Changing a nanobody's interface with a gene transfer agent family protein

The target was a gene transfer agent family protein from Asticcacaulis, or possibly one domain of it. Its site was a largely nonpolar helical surface with a few charged residues, next to the acidic end of the chain.

Target sequence: MSASDTPLINKARGEVVACIGGKDLRLCVTLKALAELETHFDVTGFEALAAKLATMGAKDVWAVLKALVLDEIELPVLHISLAEAIEAIVAAFRAMNDD

Starting nanobody: QVQLQESGGGLVQAGGSLRLSCAASGRTLFILATGWYRQAPGKEREFVATILVGGGTEYADSVKGRFTISRDNAKNTVYLQMNSLKPEDTAVYYCAAGVVFDLGRPVTDAGEYDYWGQGTQVTVSS

The predicted pose of the binder on its target:
């Protein structure tokens, strides 16, 4: 029922929309995001990063979400549950696995 | 698309062993978990075992100590070594893979796995 509230996204680029803290935000696993995540987890390379993501702690979720969000928004001011953050992160990475 | 191909099923006598293989192809970059489910005739599909990219594993209670899941990253293949097989292990075994985080959601929930193989039959005779 909220098609008019949905941001425009480029699905071919791997962008997705997720509802986070009551807002529909655009997320994408960009090269910039991957570099930020490699820095956050202190790893180099896709395989090492994937291992860290698979077993990340709650403290890492904010960093991952922030790296993926394309919109200019202050994430700390949103009331975000762990479940909705994980769901959004999963959606963004699933989009990378699509051709 | 990610594609999963199971192999290694067959007929074996009780007490015997089989090794199942699940070879992944296609765009597998962020497949974070690969596991096995099984379904016997007339029963619901049940979790068997899963392995995370980082090496963590989880097993159903019914197979702990008898089954071992492992990964060969060079071959992009996950194995299920099944020892001390029992007639109740008879089922179609499905490989499943997905974007699964070991935080906030159970890694054993089949809904977490987006990609599924066609299945391989394991039959354990007494």
């Amino acid at each position: 029922m909220s098609a008019s509230d949905t941001p425009l996204i480029n699905k071919a680029r791997g962008e997705v929309v997720a509802c986070i803290g009551g807002k529909d935000l655009r997320l994408c696993v960009t090269l910039k995001a991957l570099a930020e995540l490699e820095t956050h987890f202190d790893v180099t390379g896709f395989e090492a990063l994937a291992a860290k993501l698979a077993t990340m702690g709650a403290k890492d979720v904010w960093a991952v979400l922030k790296a993926l969000v394309l919109d200019e928004i202050e994430l700390p001011v949103l009331h975000i549950s762990l479940a909705e953050a994980i769901e959004a992160i999963v959606a963004a990475f699933r989009a990378m696995n699509d051709d | 698309q990610v594609q999963l191909q199971e192999s290694g099923g067959g007929l074996v006598q009780a007490g015997g062993s089989l090794r199942l293989s699940c070879a992944a192809s296609g765009r597998t970059l962020f497949i974070l978990a690969t596991g096995w489910y099984r379904q016997a005739p007339g029963k619901e599909r049940e979790f068997v075992a899963t392995i995370l990219v980082g090496g963590g594993t989880e097993y159903a209670d019914s197979v702990k100590g008898r089954f071992t899941i492992s990964r060969d990253n060079a071959k992009n293949t996950v194995y299920l070594q099944m020892n001390s097989l029992k007639p109740e292990d008879t089922a179609v075994y499905y490989c499943a893979a997905g974007v699964v985080f070991d935080l906030g959601r159970p890694v054993t929930d089949a809904g977490e796995y987006d990609y599924w193989g066609q299945g391989t039959q394991v039959t354990v005779s007494s």

All structures and outcomes here were computed, and none was tested by experiment. Numbering is sequential along each chain and follows no antibody scheme.

At the start, the binder's CDR1 loop set F30 against target F46, A50, L53, F93 and M96, while CDR2 touched target A50 and A51. In CDR3, V99 and F101 covered nonpolar residues around target V90, and D114 formed a salt bridge with target R94. Each round made substitutions in the parent, the best binder so far.

In round 1, T28P in CDR1 and V99T in CDR3 appeared to impair predicted binding. Position 28 only grazed target N97 with either residue. The valine had packed against target V90, F93 and R94, whereas threonine just brushed V90. A hydroxyl probably suited that surface less than a methyl, though the proline may also have contributed.

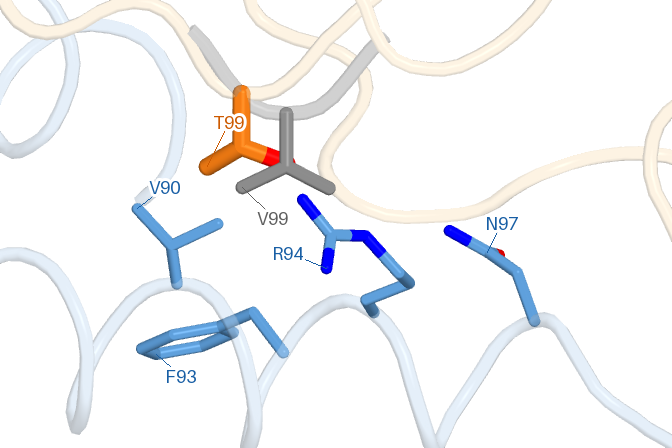
V99T is shown near target V90, F93 and R94, with the old side chain gray, the new one orange and target residues blue. These views use one predicted model apiece and draw its polar contacts as dashes; a bond that most other predictions lack is treated as absent in the text.

In round 2, the predicted effect of G54L in CDR2 and L103F in CDR3 was a large reduction in binding. Binder G54 had skimmed target A51, and L103 had rested on target G57. Both substitutions added bulk, but the variant could not be placed reliably, so crowding was only a possible cause.

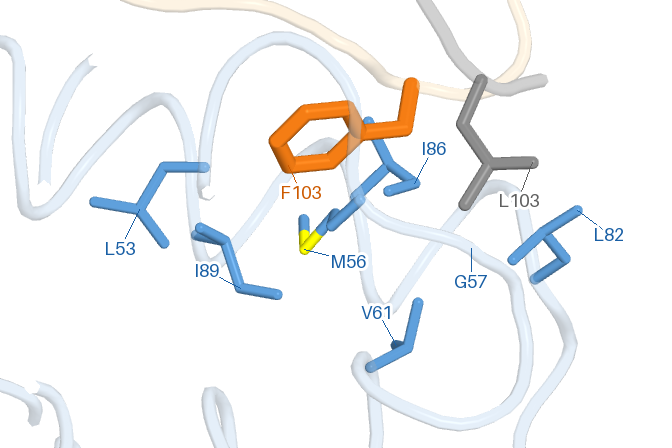
L103F is overlaid on the parent's pose, near target G57, V61 and L82.

With L29Q and F30Q in round 3, the binder was expected to bind far less tightly. Both original CDR1 residues had touched target F46, and F30 had covered much of the surrounding patch. No dependable pose emerged, but polar amides were probably poor replacements on so greasy a surface.

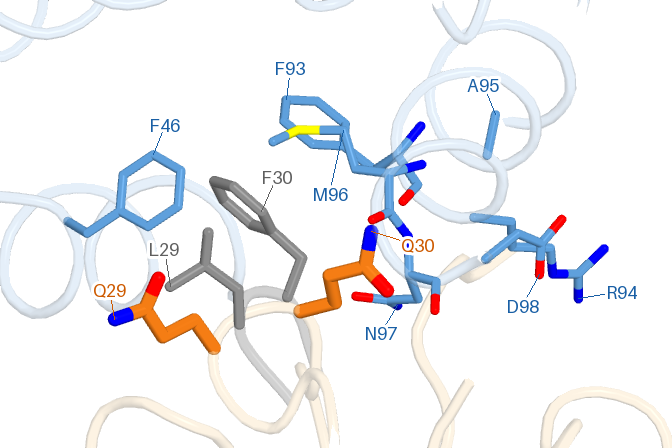
L29Q and F30Q are overlaid on the parent's pose, near target F46, F93 and M96.

With L29I and D102R in place in round 4, the binder was predicted to outbind the parent. I29 touched target F46 more lightly than leucine had, and CDR3 position 102 kept its backbone hydrogen bond to target A54. These contacts did not explain the gain, although a more positive binder may have suited the target's acidic residues. Both substitutions were carried forward.

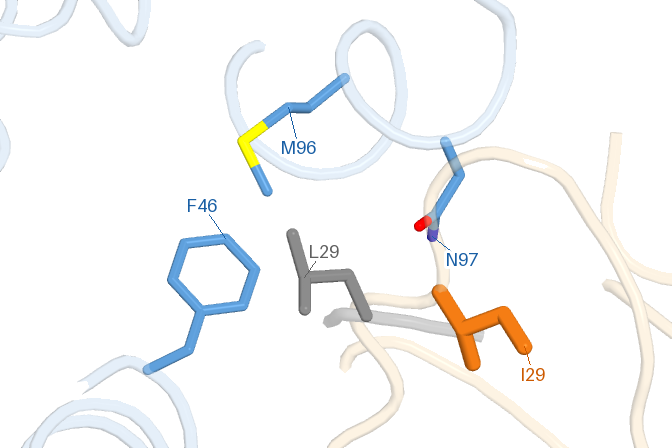
L29I is shown beside target F46, M96 and N97.

In round 5, G54E and R102K appeared to have little effect on predicted binding. Binder E54 packed against target A51 and T55, while K102 kept the backbone bond and also reached T55. However, binder V53 lost its packing on target A51, and framework N73 its hydrogen bond to target E47. Gains and losses may have cancelled, and the parent was kept.

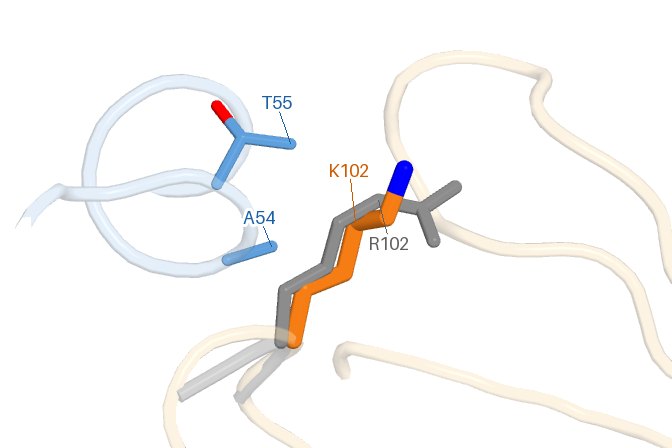
R102K is shown beside target A54 and T55.

In round 6, the computed effect of F101S and E112Q, both in CDR3, was a steep reduction in binding. F101 had lain across target L53, M56, I89 and V90, whereas E112 hardly reached target R94. Losing the ring seemed the likelier cause, but the substitutions were not separated and the variant's pose was uncertain.

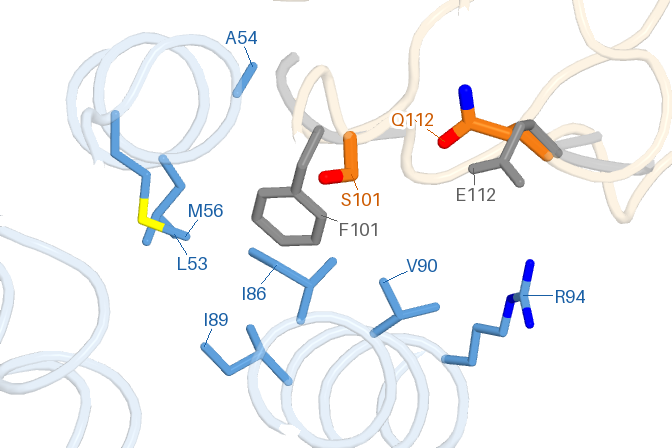
F101S and E112Q are overlaid on the parent's pose, near target L53, M56, I89 and R94.

With T28L and I31L in round 7, the binder was expected to bind about as tightly as the parent. L28 gained only glancing contact with target M96 and N97, and position 31 brushed N97 as before. These CDR1 side chains seemed too peripheral to bury much surface, and neither substitution was kept.

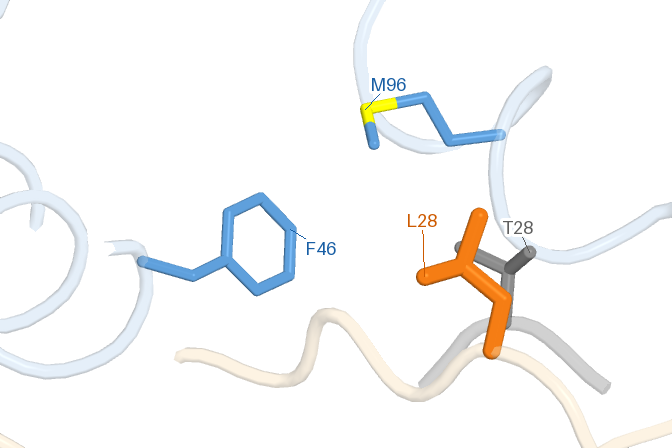
T28L is shown with target F46 and M96.

With T28F and R105I in place in round 8, the binder appeared to match the parent in predicted binding. F28 merely grazed target N97. In CDR3, I105 gave up arginine's salt bridge to target E87, suggesting that the bridge was worth little or that its loss was offset. The parent stayed.

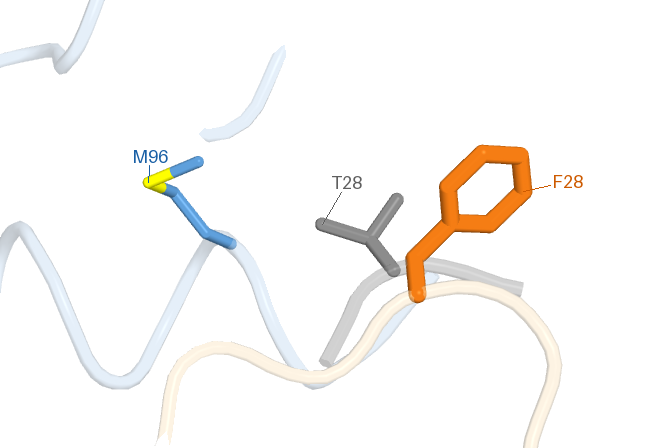
T28F is shown with target M96.

In round 9, F101M and L103F appeared to impair modelled binding. M101 lost target L53 and gained F93, while F103 added target A58, V61 and L82 to leucine's contacts with G57 and I86. Binder L32 and R102 both lost their hold on target A54, so the wider packing may have come at the price of a shifted fit.

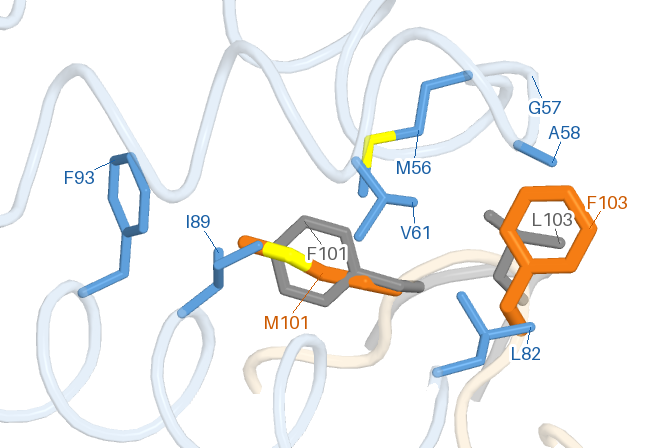
F101M and L103F are shown among target M56, V61, L82 and F93.

In round 10, the predicted effect of R27K and R102N, judged against the parent, was a reduction in binding. In CDR1, K27 formed a salt bridge with target D99, which the arginine had scarcely touched. N102, however, lost the backbone hydrogen bond to target A54, which may have mattered more than a new charge pair at the chain's end.

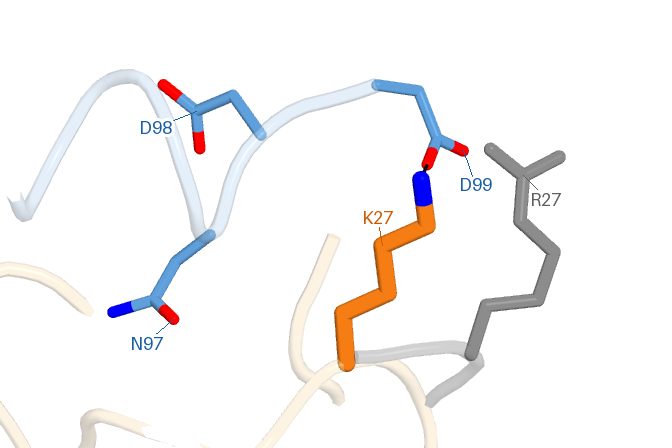
R27K is shown near target N97, D98 and D99, with the parent overlaid on the new pose.

With R27Y and D114Y in round 11, the binder was expected to bind less tightly. Y27 found no lasting contact. Y114 packed against target V90 and R94 but could not replace aspartate's salt bridge, which suggested that a negative charge served R94 better than extra surface did.

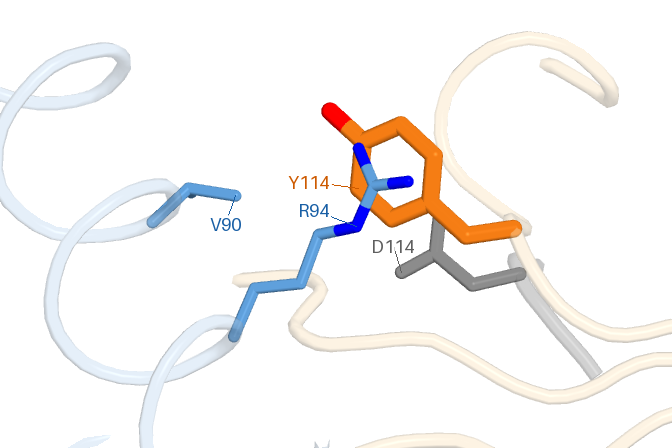
D114Y is shown beside target V90 and R94.

With I29L and L103I in place in round 12, the binder was predicted to outbind the parent. The restored L29 packed against target N97. I103 kept target G57 and exchanged I86 for A58, V61 and L82, while binder R27 gained a salt bridge to target D99. Isoleucine's shape may have fitted this nonpolar patch without disturbing the bond to target A54, though neither substitution was tested alone. This variant became the parent.

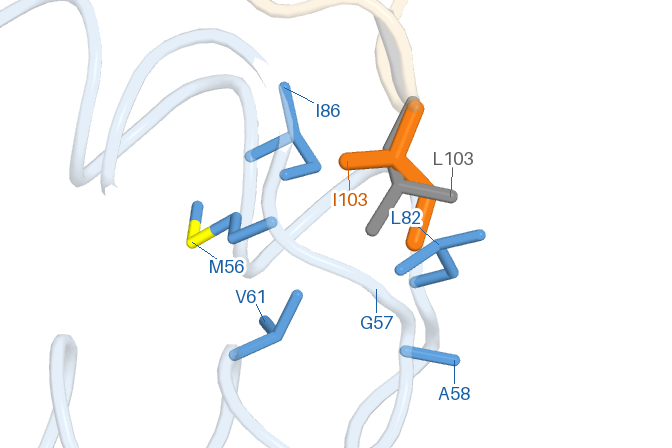
L103I is shown among target G57, A58, V61 and L82.

In round 13, F30W and D114W appeared to impair predicted binding. W30 kept phenylalanine's contacts and added target L34, L49, L53 and M96, but binder R27 lost its hydrogen bond to target N97. W114 still lay against target R94, without the salt bridge. The broader packing apparently did not repay these polar losses.

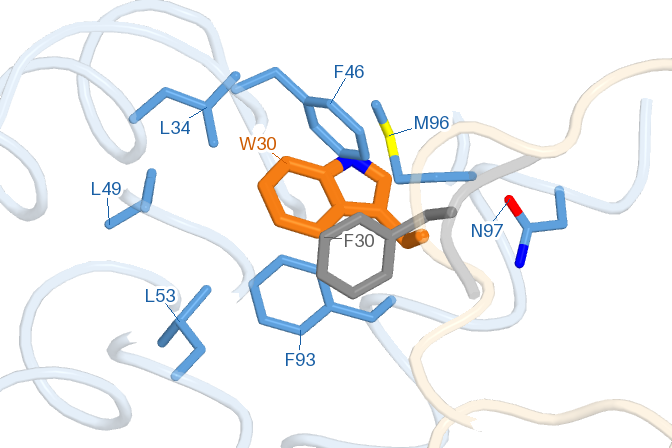
F30W is shown among target L34, F46, L49 and F93.

In round 14, the computed effect of F30Y and G54P was a reduction in binding. Y30 reached target L53 and M96, and P54 settled against target A51. Yet target N97 lost its hydrogen bonds to binder positions 27 and 30 and its packing with L29. Either the added hydroxyl or the rigid proline could have altered how CDR1 sat.

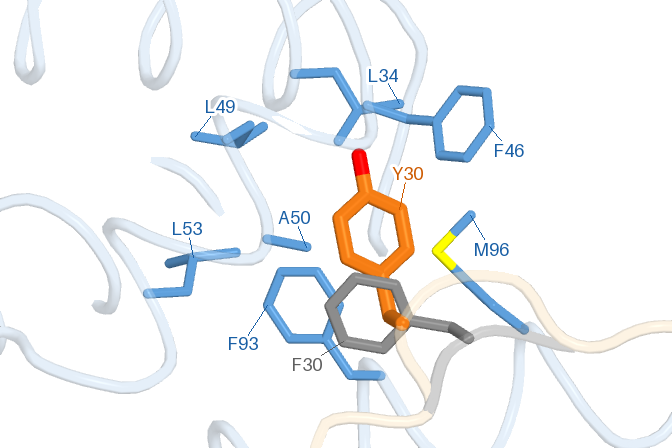
F30Y is shown among target F46, L53, F93 and M96.

With V99Y and Y115Q in round 15, the binder was expected to bind much less tightly. Y99 gained a hydrogen bond to target N97 but left V90, and binder R27, L29 and F30 all lost interactions with N97. At the end of CDR3, Q115 gave up only a faint touch on that same residue. Tyrosine was probably too large for the valine's place.

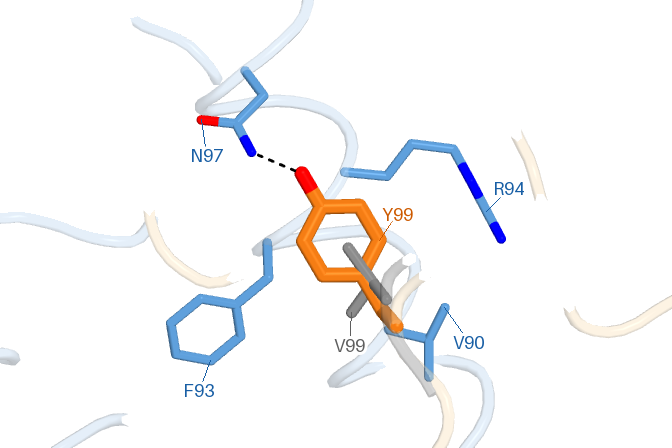
V99Y is shown beside target V90, F93, R94 and N97.

With R27F and E112G in place in round 16, the binder was predicted to fall far short of the parent. R27 had bonded to target N97 and D99, and the backbone of E112 to target R94. With no trustworthy pose, the cause stayed unclear, but phenylalanine could not form arginine's salt bridge, and glycine may have loosened CDR3.

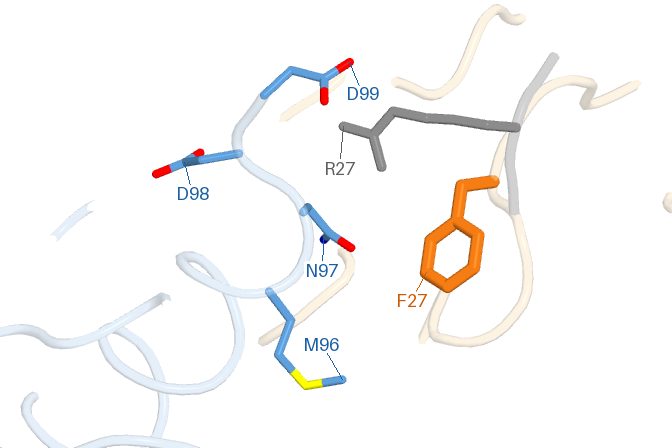
R27F is overlaid on the parent's pose, near target N97, D98 and D99.

In round 17, I31T and I103F appeared to impair modelled binding. T31 lost a light touch on target N97, while F103 met the same target residues as isoleucine. The backbone hydrogen bond from binder E112 to target R94 disappeared. The ring may have nudged the loop, but the contacts offered little explanation.

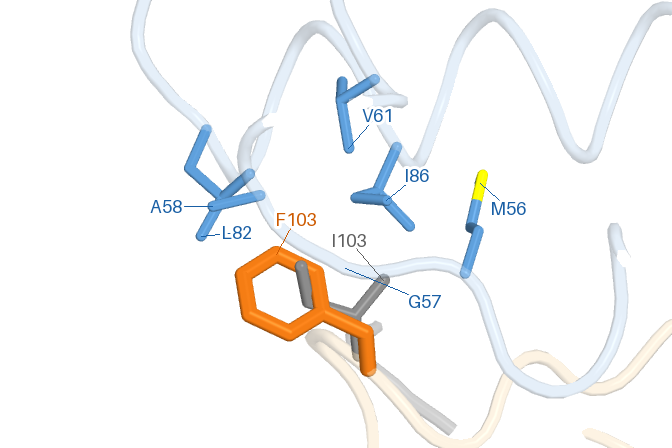
I103F is shown among target G57, A58, V61 and L82.

In round 18, the predicted effect of F30L and V99D was a large reduction in binding. Both original residues had packed against target F93, and the variant had no reliable pose. A smaller side chain near target F46 and a charge near target V90 probably undermined the nonpolar centre of the interface.

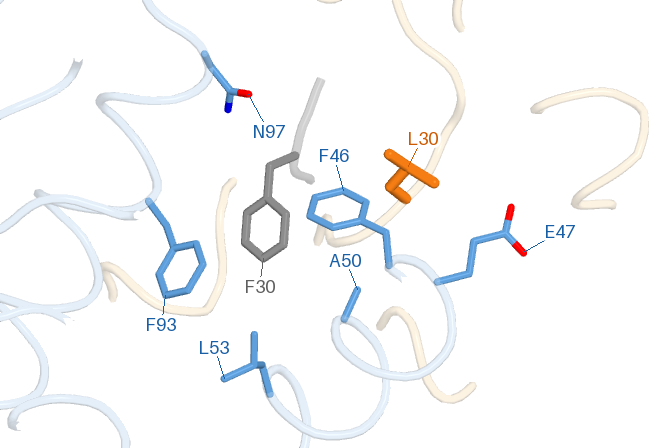
F30L is overlaid on the parent's pose, near target F46, A50 and F93.

The best design came from round 12 and differed from the start only by D102R and L103I, since position 29 had returned to leucine. It was predicted to bind far better than the start, with moderate confidence in the modelled interface.

Final nanobody: QVQLQESGGGLVQAGGSLRLSCAASGRTLFILATGWYRQAPGKEREFVATILVGGGTEYADSVKGRFTISRDNAKNTVYLQMNSLKPEDTAVYYCAAGVVFRIGRPVTDAGEYDYWGQGTQVTVSS

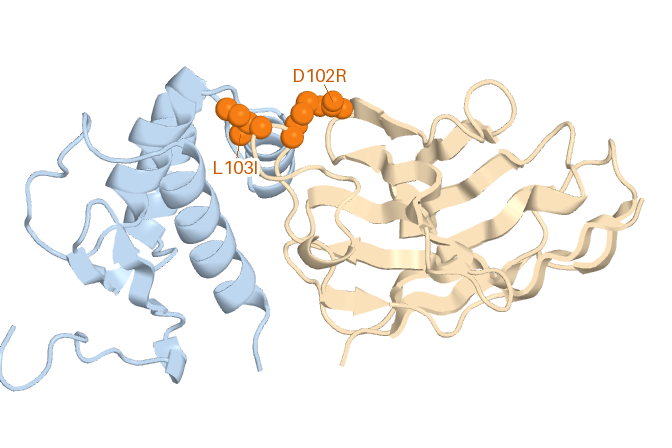
The final complex is shown with the target pale blue, the binder pale orange and the side chains from D102R and L103I as orange spheres.

Overall, the predictions favored nonpolar side chains of the right size, although paired substitutions left each residue's role an inference. The interface rested on binder F30 against target F46 and F93, a compact V99 against target V90, an aromatic F101 across target L53, M56 and I89, and a branched I103 beside target V61 and L82. Around these, the favored design paired R27 with target N97 and D99, and the acidic D114 with target R94. It carried arginine at 102, where lysine also seemed tolerated, with the backbone bonded to target A54.

The predictions argued against polar replacements at binder positions 30, 99 and 101, and against larger aromatic residues at 30, 99, 103 and 114. Added bulk at 28 brought no evident benefit. Wider packing tended to fare worse when it cost the bonds to target A54, R94 or N97.